The surface covered by this nanobody lay across several helices and loops of the bacterial NADH-quinone oxidoreductase subunit NuoE, mixing aromatic, aliphatic and polar side chains. All structures and outcomes described here were computed, and none was measured.

Target sequence: MTIRDEVNNGYEDQISHGDLIPMLQQIQDRVGYLSPESIAEVAKNLKISENEVYGVATFYTQFRFNAPGRHTIKICLGTACHVKSGQKLLEALERELKIKTGETTSDGLFDLQRVACLGCCALAPVMQIDDQIYGRVTTARLKKILESYA

Starting nanobody: DVQLVESGGGLVQPGGSLRLSCAASGFTFSTYIMGWFRQAPGKEREFIGGINSDRGVTYYAVSVKGRFTISRDNSKNTLYLQMNSLRPEDTAVYYCAAMDDYRKPALFDFDYWGQGTLVTVSS

Numbering runs sequentially along each chain, with no antibody scheme. Initially, the binder's CDR2 loop covered the target around T58 and F59, while CDR3 reached target Y60 to Q62, Q25 and R114. Each candidate was built from the working design, the best so far, and compared with it.

The first candidate changed D to E at position 101, and predicted affinity stayed about the same. This CDR3 aspartate had rested against target T61, its backbone hydrogen-bonded to Q62. Glutamate hydrogen-bonded to both, suggesting room for a longer acid, but the change was not kept.

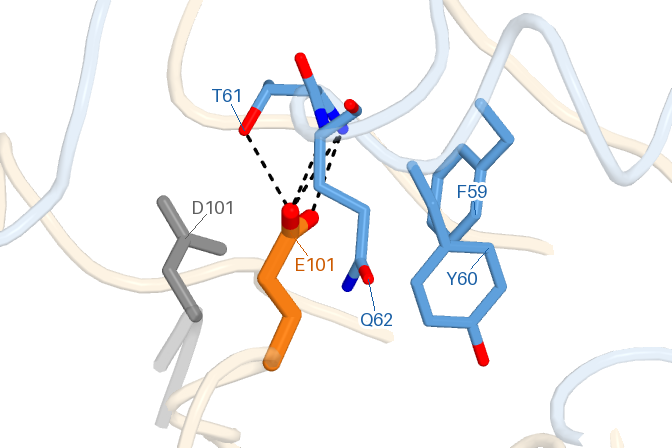
D to E at position 101 beside target T61 and Q62, with the old side chain gray, the new orange and target residues blue. Here and below, any dashes link polar atoms that lie close in one sampled model; the description keeps to bonds found in a majority of the models.

With Y to L at position 32, Y to K at 59 and D to L at 101, the nanobody was predicted to bind much more weakly. No reliable pose emerged. Binder Y32 had lacked a steady partner, so likelier causes were losing the ring that covered target G55, V56 and F59, or the acid beside T61.

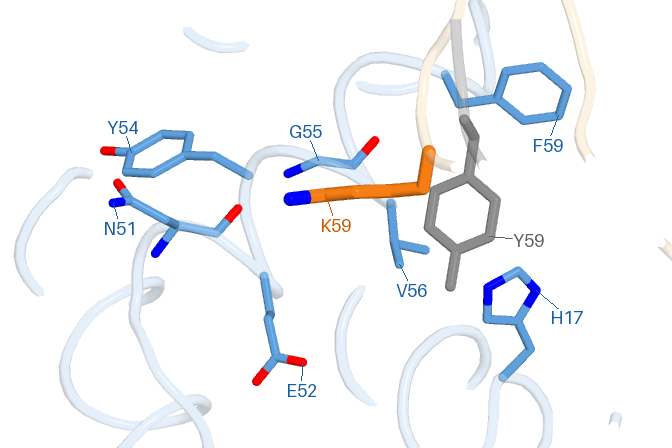
Y to K at position 59, overlaid on the earlier pose near target G55, V56 and F59.

Changing V to M at position 57 and D to H at 101 lowered predicted affinity. The original residues had contacted target T58 and T61, respectively. Bulkier replacements may have fitted poorly, but the modelled complex was too uncertain to tell.

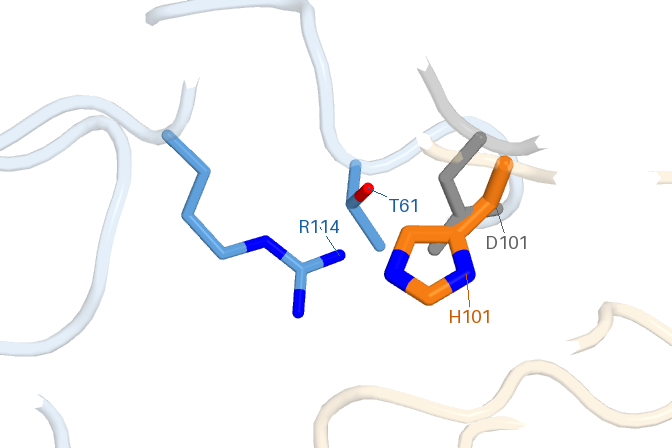
D to H at position 101 near target T61 and R114.

The candidate with R to S at position 55 and V to I at 57 was predicted to bind more tightly and became the working design. Hydrogen bonds from binder positions 54 and 55 to target T101 disappeared, while a shifted pose brought framework F47 against target F59. Isoleucine stayed on target T58 and perhaps covered it better, though neither change was tested alone.

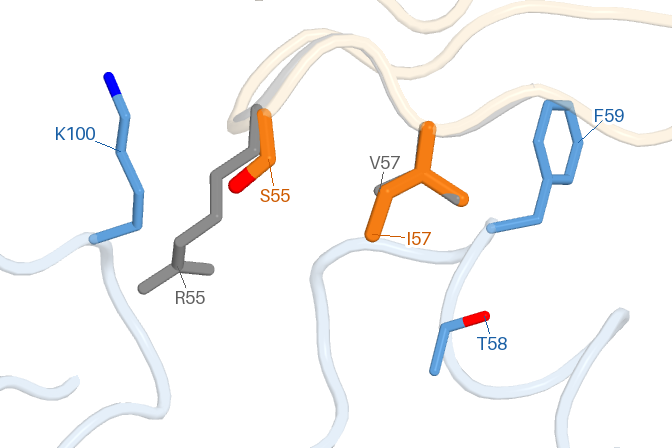
V to I at position 57 and R to S at 55, with target T58, F59 and K100.

Next came T to I at position 31, D to I at 54 and A to G at 106. Predicted affinity was higher, and all three were carried forward. In a shifted pose, previously unpartnered position 31 met target L77, and binder I54 lay against target T101 as well as T61. Added nonpolar contact plausibly outweighed the loss of position 106's backbone hydrogen bond to target Y60.

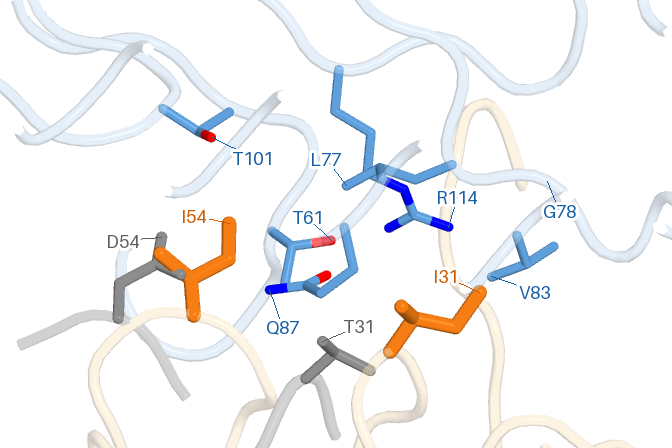
D to I at position 54 and T to I at 31, with target T61, L77 and T101.

Combining I to S at position 51, D to W at 101 and K to S at 104 gave much lower predicted affinity. In the working design, binder D101 made a hydrogen-bond network with target T61 and Q62. Tryptophan reached target L77 and R114 to A116 but gave up most of that network, and position 104 lost its bond to target Q25. Broader contact apparently could not replace well-placed polar bonds.

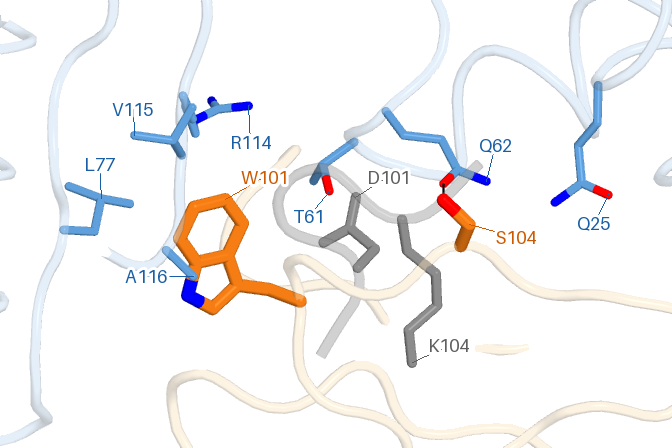
D to W at position 101 and K to S at 104, with target Q25, T61, Q62 and R114.

A candidate carrying I to V at position 57, M to E at 99 and F to G at 108 was predicted to bind far more weakly. All three positions lost close contact: 57 with target T58, 99 with Y60, and 108 with I15, F59 and Y60. Removing nonpolar bulk and placing a charge beside an aromatic patch were both plausible costs.

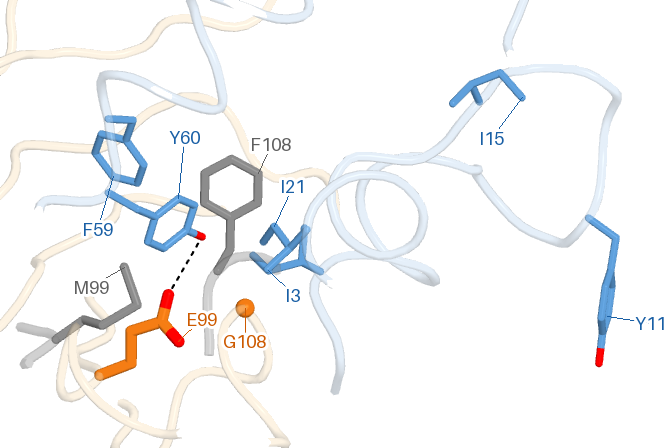
F to G at position 108 and M to E at 99, with target I15, F59 and Y60.

On its own, S to R at position 55 raised predicted affinity, and arginine rejoined the working design. Serine had no steady partner, whereas arginine lay along target K100 and formed a salt bridge with E103. Its reach and charge probably explained the gain. In hindsight, the earlier improvement may have come despite losing arginine, although its neighbours had since changed.

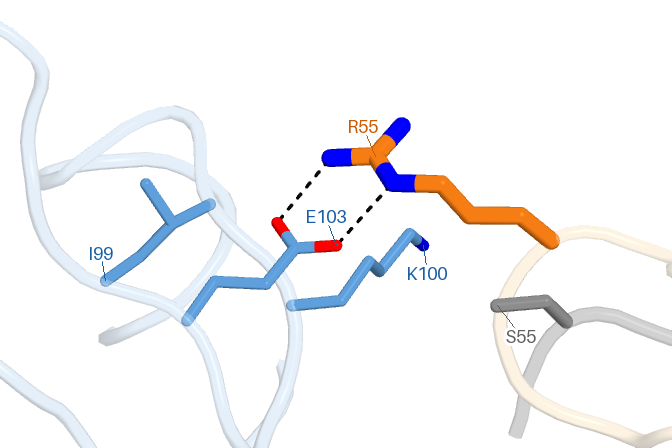
S to R at position 55 near target I99, K100 and E103.

After G to W at position 50 and Y to Q at 102, predicted affinity was far lower, and the binder could not be placed reliably. Glycine had sat at the edge of target F59, where tryptophan may have been too large. The tyrosine's fit against target R114, V115 and A116 may also have been hard to replace.

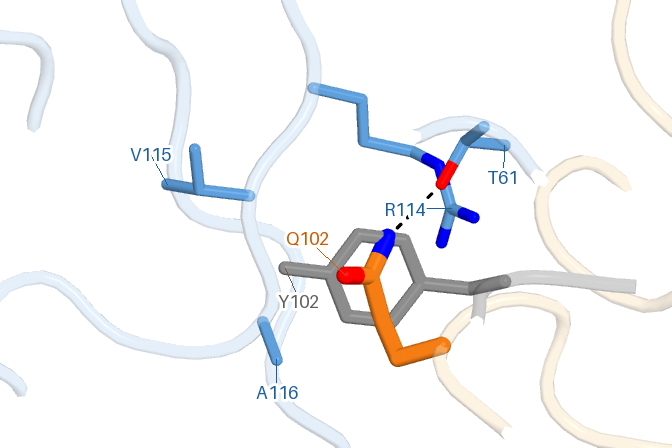
Y to Q at position 102 beside target R114, V115 and A116.

The single change I to D at position 54 lowered predicted affinity. Isoleucine had nestled against target T61 and K100; aspartate instead hydrogen-bonded to T101, and binder Y102 lost contacts with target R114 and A116. This reversal isolated the value of isoleucine, whose hydrocarbon presumably suited the nonpolar parts of threonine and lysine.

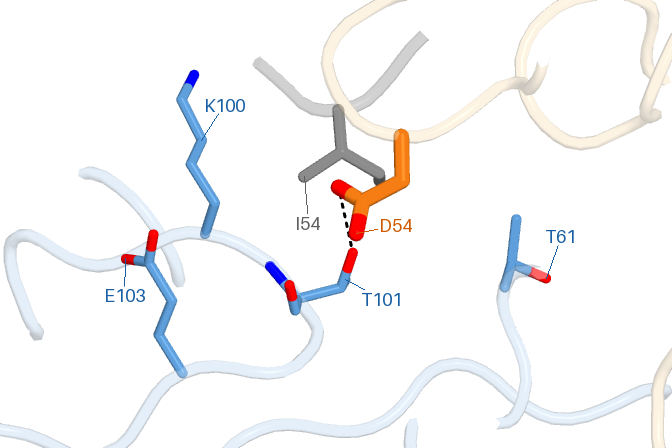
I to D at position 54 among target T61, K100 and T101.

With G to Q at position 50, I to Y at 51 and R to L at 55, the binder was predicted to bind much more weakly. It adopted a different pose, with Q50 and L55 meeting target E41, and the salt bridge to target E103 was gone. The new contacts probably reflected displacement from a better site.

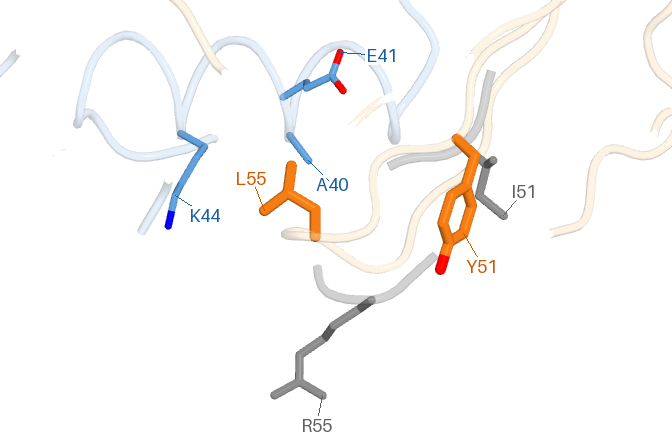
R to L at position 55 and I to Y at 51, with target A40, E41 and K44.

Pairing R to K at position 55 with L to H at 107 gave lower predicted affinity. Lysine preserved the salt bridge to target E103 but not the contact with K100, while histidine lost leucine's contact with target I21. The pose shifted too, so retaining the charge did not preserve the interface, and either change could have been responsible.

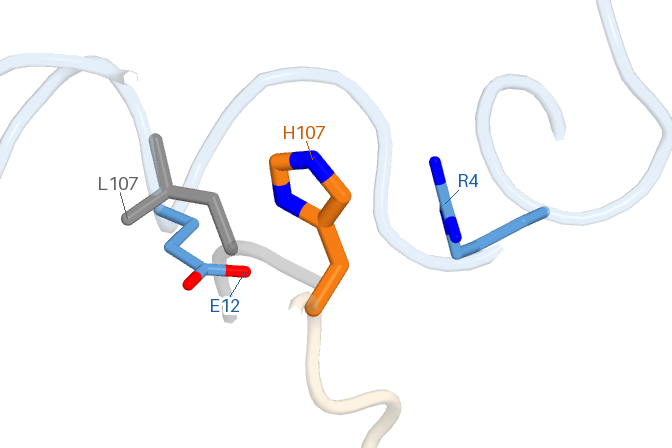
L to H at position 107 near target R4 and E12.

Another candidate changed I to D at position 31, S to T at 53 and I to D at 54. Its predicted affinity was much lower. The isoleucines' close contacts with target L77, T61 and K100 faded, while position 53 remained peripheral. Aspartate at 54 had already been unfavorable alone, and a second acid in place of a nonpolar contact may have compounded the loss.

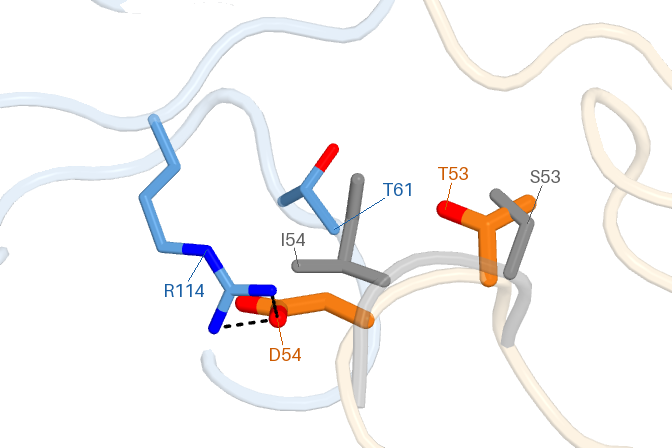
I to D at position 54 and S to T at 53, with target T61 and R114.

Changing S to H at position 30 and N to I at 52 sharply lowered predicted affinity and left no trustworthy pose. Binder S30 had only grazed target Q87, but N52 had hydrogen-bonded to the backbone of target T58 and F59. An isoleucine side chain cannot form those bonds, making it the likelier cause.

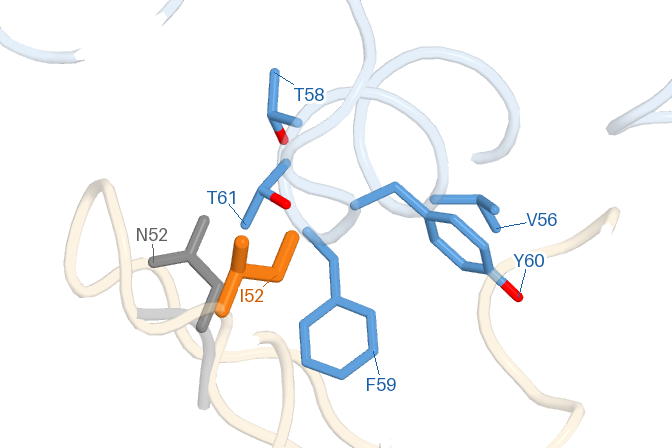
N to I at position 52, overlaid on the earlier pose beside target T58, F59 and T61.

The candidate with I to L at position 31, D to Y at 100 and R to L at 103 was predicted to bind far more weakly. Position 100 lost its salt bridge to target R114, and position 31 left target L77 as the pose moved. Binder L103 gained contacts around target Y60 and F63, evidently too little compensation.

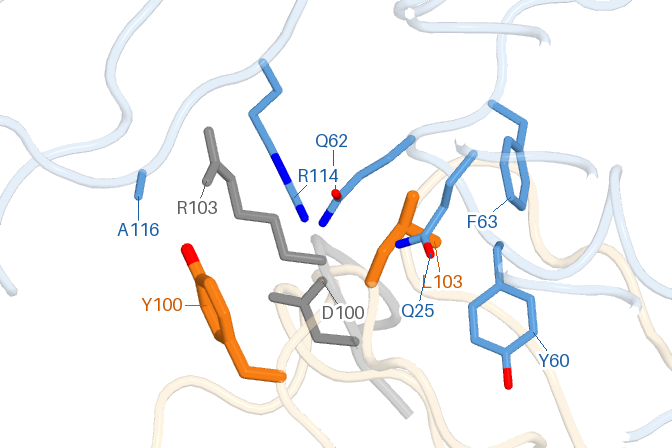
R to L at position 103 and D to Y at 100, with target Q25, Y60, F63 and R114.

With Y to D at position 102 and F to H at 110, predicted affinity fell steeply. Tyrosine had covered target R114 to A116 and hydrogen-bonded to the A116 backbone; aspartate merely brushed A116. Position 110 had no steady target contact either way, which pointed toward the lost tyrosine, although an effect on the binder's own structure remained possible.

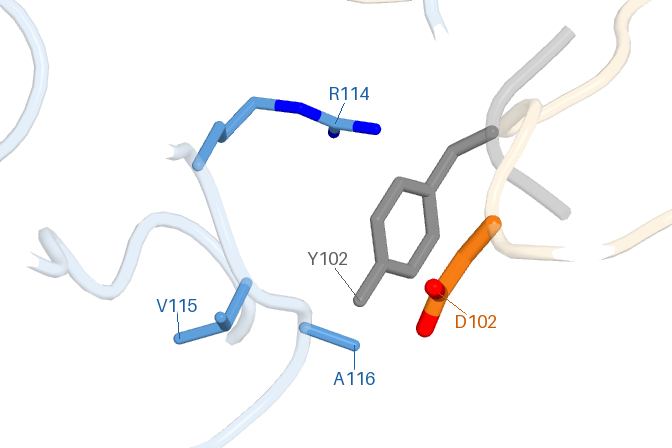
Y to D at position 102 beside target R114, V115 and A116.

Together, D to S at position 101, Y to F at 102 and G to K at 106 gave lower predicted affinity. Phenylalanine still covered target R114 to A116 but lacked the hydrogen bond. Serine bonded to target T61 and R114 but lost Q62, and lysine lost the backbone bond to target Y60 that glycine made in the working design. Poorer polar anchoring was a reasonable explanation.

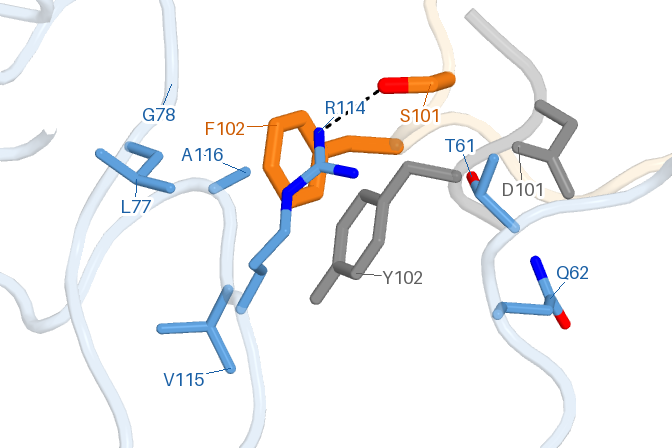
Y to F at position 102 and D to S at 101, with target T61, Q62, R114 and A116.

A candidate combining G to S at position 50, S to G at 53 and I to V at 54 was predicted to bind much more weakly. Valine kept target T61 but lost K100, and the pose shifted, separating binder I33 and N52 from target T61. Positions 50 and 53 remained marginal, so their direct contacts did not explain the size of the loss.

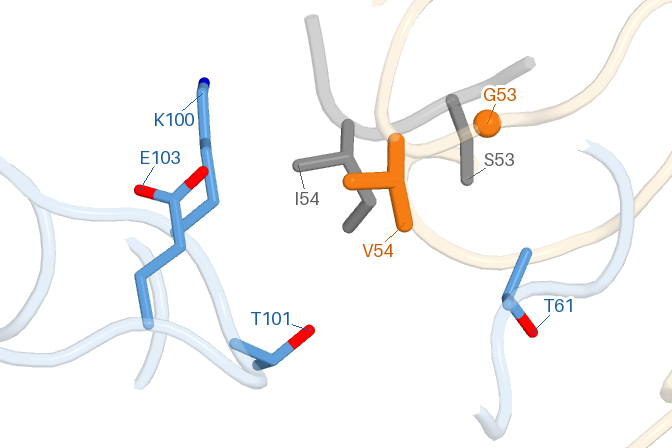
I to V at position 54 and S to G at 53, with target T61, K100 and T101.

The best design overall was the one formed when arginine returned to position 55. Predicted to bind far more tightly than the start, it retained T to I at position 31, D to I at 54, V to I at 57 and A to G at 106.

Final nanobody: DVQLVESGGGLVQPGGSLRLSCAASGFTFSIYIMGWFRQAPGKEREFIGGINSIRGITYYAVSVKGRFTISRDNSKNTLYLQMNSLRPEDTAVYYCAAMDDYRKPGLFDFDYWGQGTLVTVSS

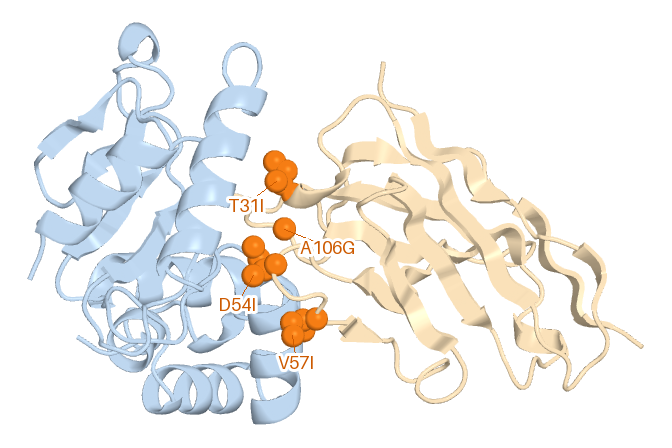
The final complex, with the target pale blue, the binder pale orange and side chains differing from the start as orange spheres.

The predictions favored a binder that surrounded target F59 and Y60 with nonpolar and aromatic side chains, here I33, F47, Y59, M99 and F108. Around that core they favored isoleucine at 54 against target T61 and K100, and arginine at 55 reaching target E103, both supported by single changes. Evidence for binder I31 on target L77, I57 on target T58, L107 on target I21 and glycine at 106 came only from combined changes.

The favored designs also kept precise polar partners: asparagine at 52 for the target backbone, aspartate at 100 for target R114, either acid at 101 for target T61 and Q62, and tyrosine at 102 across target R114 to A116. The predictions argued against aspartate at 54 and, less directly, against enlarging glycine 50, putting charges on the nonpolar contacts, removing interface rings, or trading hydrogen bonds for bulk.